Substitutions in a nanobody against a fungal HD/PDEase domain-containing protein

The nanobody covered a patch of loops and adjoining helices on its target, an HD/PDEase domain-containing protein from Dikarya. This surface mixed hydrophobic side chains with glycines and scattered charges. All structures and binding outcomes described here were computed, and none was measured.

Target sequence: MSSTTNDPIAEHGWTAVPLDPEAIFQGKPYLYEPGPILVKDIHFPSEDPIVAKAQQFAKEHLPPQTYNHSMRVFYWATAILHQQFPTHAAHLSPSTLALTALLHDIGTAAAFLTTTHLSFEFHGAITALHLLTPPTPTTSTTTSPTPLGSPPAPQAAQAAQAQAEAVCEAIIRHQDLGTRGSITFLGQLVQLATVYDNLGARPYLVHGATRDDVNGVFPRGGWGGCFAATIRREVGAKPWVHSTLLGGPGGEGFANAVEGNLLMAAYP

Starting nanobody: EVQLQASGGGLVQAGGSLRLSCAASRSILSTYTSGWYRQAPGKQRELVASISSGGITFYPDSVKGRFAISRDNAENTVYLQMNSLKPEDTAVYYCNTENGGVFIFWGQGTQVTVSS

Here is the predicted structure of the unmutated complex.
Amino acid sequence: MSSTTNDPIAEHGWTAVPLDPEAIFQGKPYLYEPGPILVKDIHFPSEDPIVAKAQQFAKEHLPPQTYNHSMRVFYWATAILHQQFPTHAAHLSPSTLALTALLHDIGTAAAFLTTTHLSFEFHGAITALHLLTPPTPTTSTTTSPTPLGSPPAPQAAQAAQAQAEAVCEAIIRHQDLGTRGSITFLGQLVQLATVYDNLGARPYLVHGATRDDVNGVFPRGGWGGCFAATIRREVGAKPWVHSTLLGGPGGEGFANAVEGNLLMAAYP
Amino acid sequence: EVQLQASGGGLVQAGGSLRLSCAASRSILSTYTSGWYRQAPGKQRELVASISSGGITFYPDSVKGRFAISRDNAENTVYLQMNSLKPEDTAVYYCNTENGGVFIFWGQGTQVTVSS
């Protein structure tokens, strides 16, 4: 017990699990009955420099409704993780989960949504990977050494490659809903949290007191309308995008399902 | 567009039985998880039975042994058989169905009142 060397596989959720949530829950609504857990009982890892960097980036690019959604996703995912998957909870980095939650919708920002041909989750994942592991300069033509005694470049926070790739993989797959194949544990956890917030899926998975508290701390501000409009705008501009898989031609089924989220309708 | 129509509620004496029905407007139930929920005044909506797409059933301890969920795919209907009813089972009962978290459909509630 004298070593805290973490396995990057377990630490960043590089564990294969079924894509189908029915299989991971064994056909049950939950493995363990959820209890209340409040925002004050969950630590958000803002002291980690890479999380602080990602949080600043999310605040700069996301409108308030999307930023609050991203924060709620972290708290839903944390509640589900600890109450349903204690073996994974023992090893999964809170920073890795926070990075994924903060950045999962970054591709929906106005600066990104229609300035690329890529689906928002794919462009968001590329953006996240570059943010978390910025490229080193191509150095064969850069011959000047850093002067001795120079201060380190400010804001140099980086993620380890395994962490950054886990975040990237989970963002790529976070709307890849289905019943066949496998996904990373981190990816499945983020899917569960995002569909809970966006669609009210599996309403029994988070205790009602937890739902009240998280929505109180991070208000929705019309999130259903905001995200539905974003889906419609993307599909209108880019009719090939991944969201059409969820809602059929034109993406209208998915947008309508987001607006029809009865579980969340009472929360401002 | 899927619509769920819940029915079969009513007034019943303690110890009695009721059967609730939830009819879907399309043939989707064989690929969806379905559930019955109840909500008493001032309380959170709570799950009372679920049936997975593969037919696996689940019940919380409060109703286990007294309630039975079933599905008839040919009639696009999910049922809740409620036996040995108690006054604390009094609530509005709702059905839902969902497919892997992508689409969630709720029925309107049906009132169940159990008198002592």
């Amino acid at each position: 017990m004298s070593s805290t060397t973490n396995d990057p596989i377990a630490e960043h959720g590089w564990t294969a699990v079924p894509l189908d949530p029915e299989a991971i829950f064994q056909g049950k609504p939950y493995l363990y009955e959820p209890g209340p857990i409040l925002v004050k009982d969950i630590h958000f890892p803002s002291e980690d420099p890479i999380v602080a960097k990602a949080q600043q980036f999310a605040k700069e690019h996301l409108p308030p409704q999307t930023y609050n959604h991203s924060m709620r996703v972290f708290y839903w995912a944390t509640a589900i993780l600890h109450q349903q998957f204690p073996t994974h909870a023992a090893h999964l980095s809170p920073s890795t989960l926070a990075l994924t939650a903060l950045l999962h919708d970054i591709g929906t920002a106005a600066a990104f949504l229609t300035t690329t041909h890529l689906s928002f989750e794919f462009h968001g994942a590329i953006t996240a990977l570059h943010l978390l592991t910025p490229p080193t300069p191509t150095t064969s033509t850069t011959t000047s050494p850093t002067p001795l005694g120079s201060p380190p470049a400010p804001q140099a926070a980086q993620a380890a490659q395994a962490q950054a790739e886990a975040v990237c993989e989970a963002i790529i797959r976070h709307q890849d809903l289905g019943t066949r194949g496998s996904i990373t544990f981190l990816g499945q956890l983020v899917q569960l949290a995002t569909v809970y917030d966006n669609l009210g899926a599996r309403p029994y998975l988070v205790h009602g007191a937890t739902r009240d508290d998280v929505n109180g701390v991070f208000p929705r501000g019309g999130w259903g309308g905001c995200f539905a409009a974003t889906i419609r705008r993307e599909v209108g501009a880019k009719p090939w995008v991944h969201s059409t898989l969820l809602g059929g031609p034109g993406g209208e089924g998915f947008a309508n399902a987001v607006e029809g989220n009865l579980l969340m309708a009472a929360y401002p | 567009e899927v619509q769920l129509q819940a029915s079969g509620g009513g007034l019943v004496q303690a110890g009695g039985s009721l059967r609730l029905s939830c009819a879907a407007s399309r043939s989707i139930l064989s690929t969806y998880t379905s559930g019955w929920y109840r909500q008493a005044p001032g309380k959170q909506r709570e799950l009372v039975a679920s049936i997975s797409s593969g037919g696996i059933t689940f019940y919380p301890d409060s109703v286990k042994g007294r309630f039975a969920i079933s599905r008839d795919n040919a009639e696009n209907t999910v049922y809740l058989q409620m036996n040995s009813l108690k006054p604390e089972d009094t609530a509005v009962y709702y059905c839902n169905t969902e497919n892997g978290g992508v689409f969630i459909f709720w029925g309107q509630g049906t009132q169940v009142t159990v008198s002592s």

At the start, the binder's CDR2 loop and neighbouring framework met target E22 and G27 to Y30. Its CDR3 loop reached target L177, L199 to R202, Y204 and A257, while framework residues covered target P203 and Y204.

In round 1, G101->V + V102->Y in CDR3 left predicted binding about the same, and the starting design remained the running best. Position 101 traded faint contacts with target V195, L199 and A201 for equally faint ones with L245 and L246. The tyrosine gave up valine's contact with target L177 without finding a stable partner, and binder F103 lost target A257.

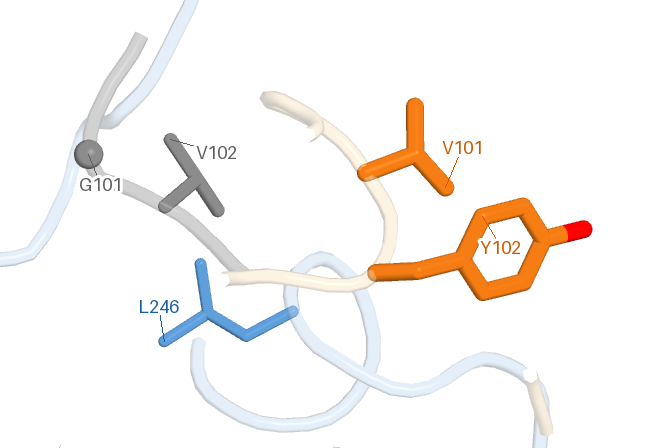
G101->V + V102->Y near target L246, with the old binder overlaid on the new pose, old side chains in gray, new ones in orange and the target in blue. Here and below, any dashes link polar atoms that lie close in one sampled model; only those that persist from model to model count as bonds in the text.

Round 2, S53->I in CDR2, was expected to hurt binding and was dropped. The serine had hydrogen-bonded to target E22 through both backbone and side chain, whereas the variant could not be placed reliably. Isoleucine has no hydroxyl to offer a carboxylate, which probably accounted for the loss.

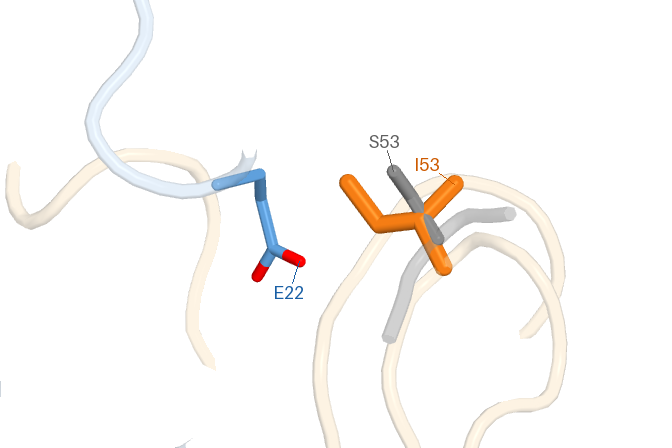
S53->I beside target E22.

With V102->R in round 3, the nanobody was predicted to bind better and became the running best. Arginine kept valine's contact with target L177, added packing against P21 and Q191, and hydrogen-bonded to Q191 and the L19 backbone. Binder F103 also gained target L199, and binder I104 gained target P203. A long aliphatic stem ending in hydrogen-bond donors appeared to suit this partly hydrophobic, partly polar site.

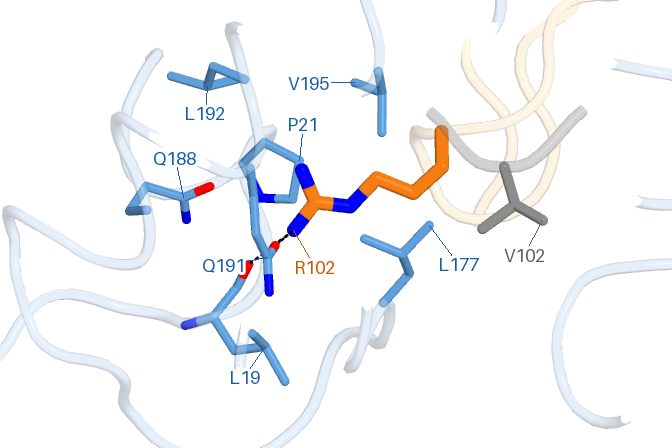
V102->R among target L19, P21, L177, Q191 and V195.

The predicted effect of I56->S in round 4 was strongly negative, so isoleucine stayed. This CDR2 residue had rested against target G27, and with serine no dependable binding arrangement emerged. Glycine leaves its backbone exposed, and a sizeable nonpolar side chain may have covered it better than a short polar one.

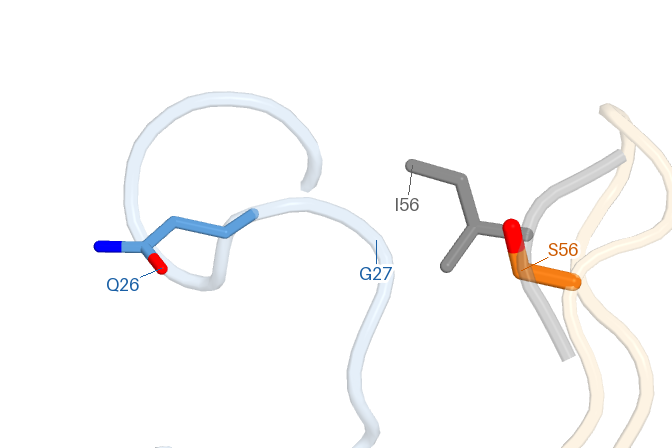
I56->S beside target Q26 and G27.

Round 5 combined E98->I + F103->K in CDR3, and the variant was predicted to bind far worse and discarded. Binder E98 had hydrogen-bonded to target Y204 and the R202 backbone, while F103 had lain against target L199, L246, G247, F254 and A257. The variant's placement was uncertain. Removing hydrogen bonds or putting a charge into a hydrophobic patch could each have been costly, but their effects were not separable.

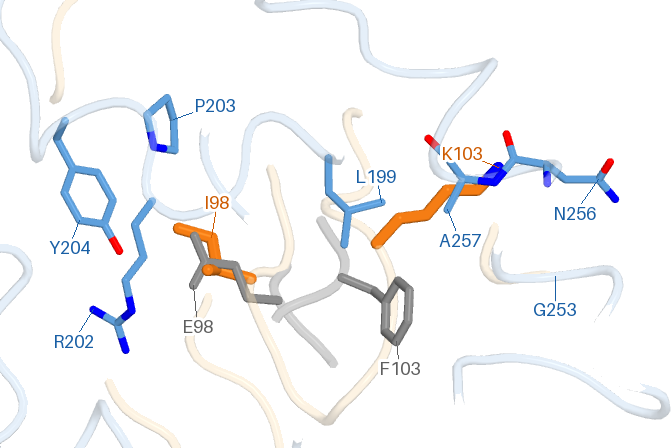
E98->I + F103->K overlaid on the earlier pose, with target L199, R202, Y204 and A257.

In round 6, G100->A + I104->V was expected to help, and both CDR3 substitutions joined R102 in the running best. Glycine had only grazed target T179, whereas alanine packed against G178. Position 104 went from target G200, A201 and P203 to L199 and A201. Binder E98 gained target A201 but lost its hydrogen bond to Y204, binder F103 gained target G248, and binder R102 lost target L19 and P21. The loop may have fitted better overall, though neither substitution could be credited alone.

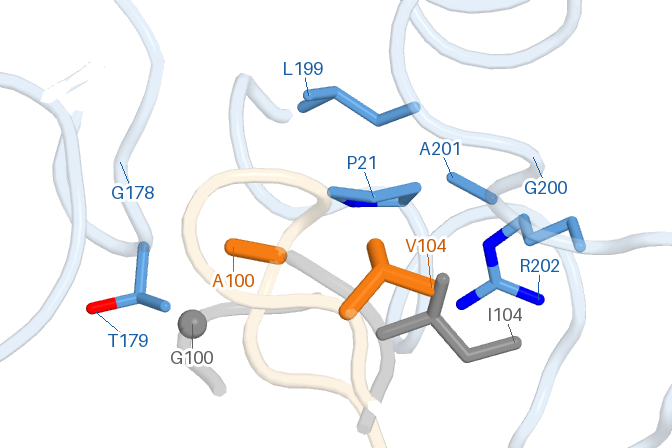
G100->A + I104->V with target G178, T179, L199 and A201.

G54->M, in round 7, had a negative predicted effect and was not kept. The CDR2 glycine had made only glancing contact with target E22, and methionine merely brushed E22 and G27. These contacts did not explain the decline.

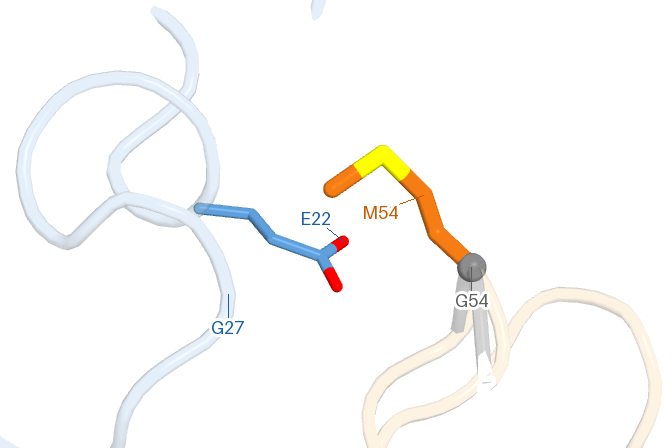
G54->M near target E22 and G27.

Round 8 tried G54->K, which left predicted binding essentially unchanged and was not adopted. Like glycine, lysine hardly engaged target E22, despite their opposite charges, although binder E98 regained its hydrogen bond to target Y204. Since this long side chain was tolerated, size alone seemed unlikely to explain the methionine result.

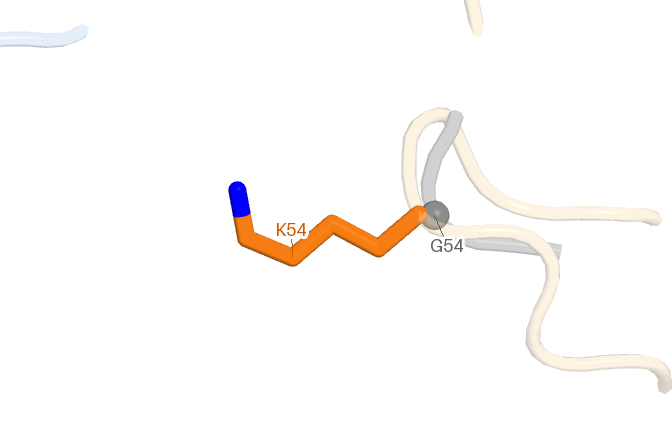
G54->K, with no target residue close enough to be drawn.

In round 9, S52->N in CDR2 was predicted to bind worse, and serine was retained. Asparagine formed a hydrogen bond to target E22 but gave up serine's packing against G27. The new bond may not have repaid the lost fit and the cost of stripping water from two polar groups.

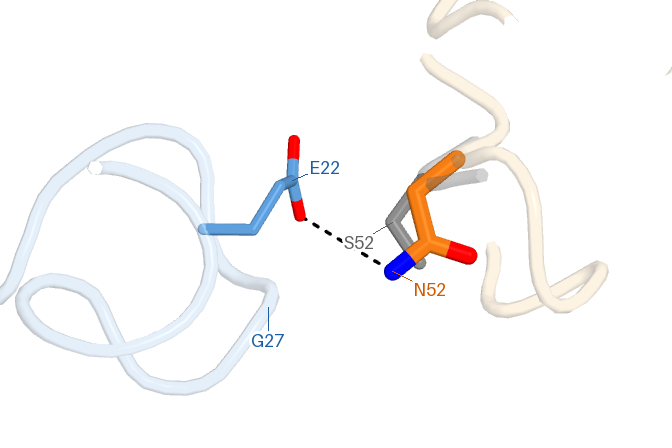
S52->N with target E22 and G27.

S52->W in round 10 was expected to hurt greatly and was also rejected. Where serine had sat against target G27, the tryptophan variant had no trustworthy docked structure. Together with the asparagine result, this suggested little spare room at position 52.

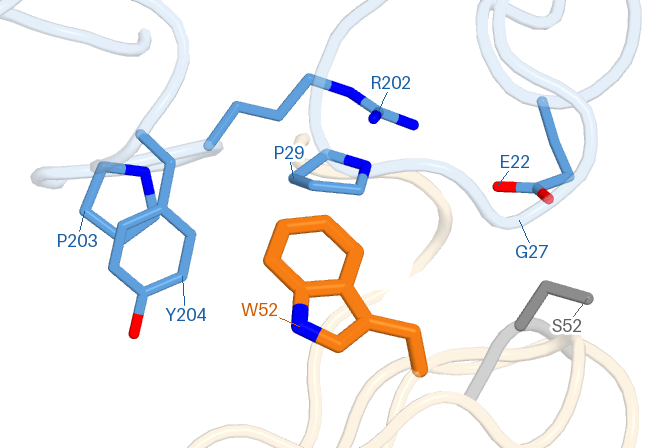
S52->W with target E22, G27, P29 and R202 to Y204.

For S52->F + S53->T in round 11, the predicted effect was strongly negative, leaving the running best unchanged. The two serines had contacted target G27 and E22, and the variant could not be positioned with confidence. Threonine retains a hydroxyl, so crowding by phenylalanine was a plausible cause, but branching at position 53, shared with the earlier isoleucine, may also have mattered.

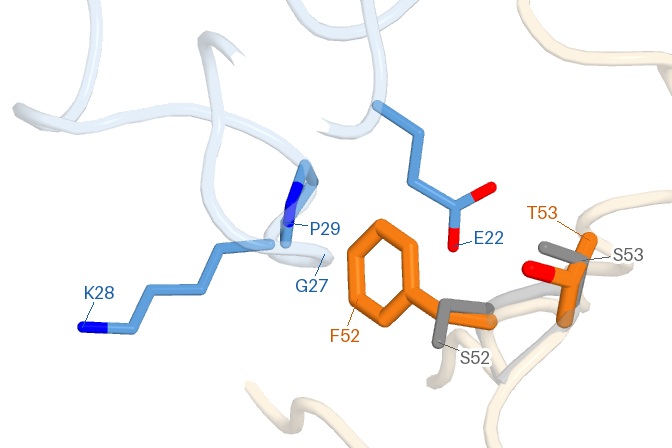
S52->F + S53->T overlaid on the earlier pose, with target E22 and G27 to P29.

Round 12, R26->L + E98->Y, was predicted to bind far worse and was set aside. Binder R26 in CDR1 had only skimmed target P249 and G250, whereas E98 had packed against target A201 and R202 and hydrogen-bonded to the R202 backbone. No reliable complex was obtained. Losing the glutamate seemed the likelier cause, consistent with round 5, although it was never replaced alone.

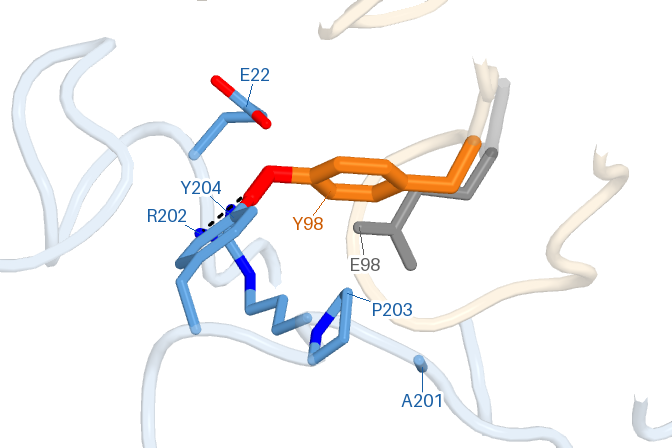
E98->Y with target E22 and A201 to Y204.

In round 13, G101->L was predicted to bind far better and was carried into the running best. Glycine had lain loosely near target L177, V195, L199 and A201, while leucine packed against both L177 and L246. The binder shifted, with its F58 gaining target K28, its R102 gaining target P21 and a hydrogen bond to the G178 backbone, and its V104 losing target L199. Leucine probably bridged a hydrophobic gap. The valine of round 1 may have been too short, though it was tested alongside Y102 in a different background.

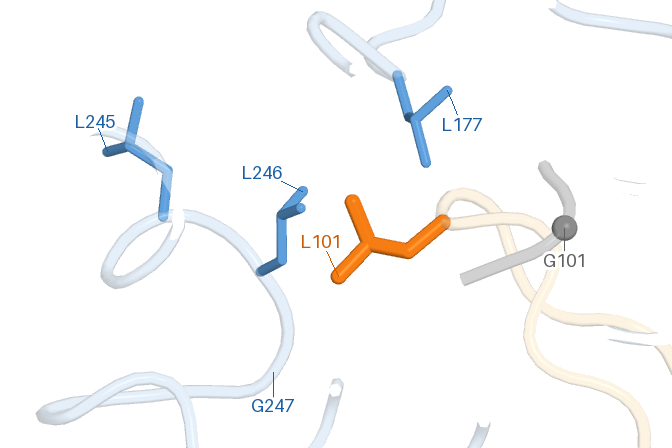
G101->L with target L177 and L245 to G247, the old binder overlaid on the new pose.

The predicted effect of I56->V in round 14 was about neutral, and isoleucine was kept. Valine preserved the packing against target G27, although binder F103 lost target G247. Set beside the serine result, this suggested that nonpolar character mattered more here than exact length.

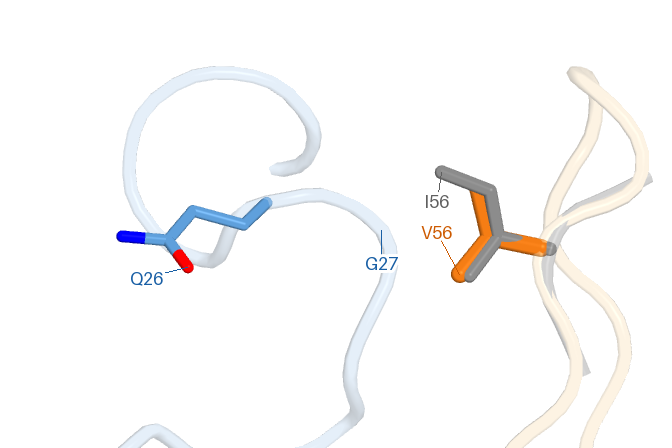
I56->V beside target Q26 and G27.

The best design overall came from round 13 and carried G100->A + G101->L + V102->R + I104->V. It was predicted to bind far better than the start, with a confidently modelled interface.

Final nanobody: EVQLQASGGGLVQAGGSLRLSCAASRSILSTYTSGWYRQAPGKQRELVASISSGGITFYPDSVKGRFAISRDNAENTVYLQMNSLKPEDTAVYYCNTENALRFVFWGQGTQVTVSS

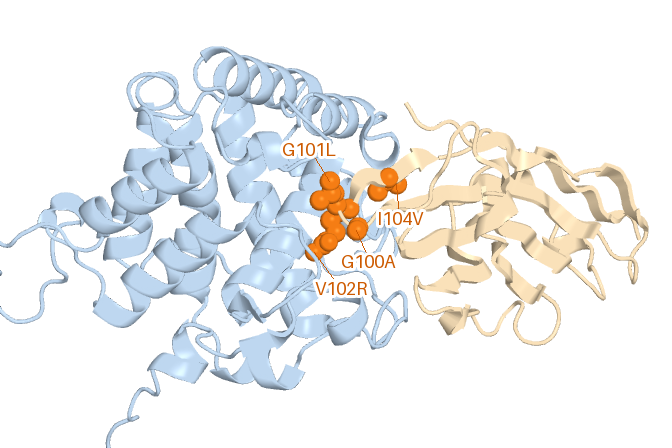
The final complex, with the target in pale blue, the binder in pale orange and side chains that differ from the start as orange spheres.

Against this target, the predictions favored a CDR3 with leucine at 101 to span target L177 and L246, and arginine at 102 to combine packing with hydrogen bonding. Small nonpolar residues at binder 100 and 104 were favored as a pair. Glutamate at 98, for the target R202 backbone, and phenylalanine at 103, for the patch around target F254, appeared worth keeping, though that evidence came from double substitutions. In CDR2, the predictions favored serine at 52, serine at 53 for target E22, and isoleucine or valine at 56 over target G27. Binder Y32, Y37, Q44, L47, F58 and W106 also carried the interface but were never varied. The changes predicted to be worth avoiding were larger side chains at 52, isoleucine at 53, methionine at 54 and a small polar residue at 56.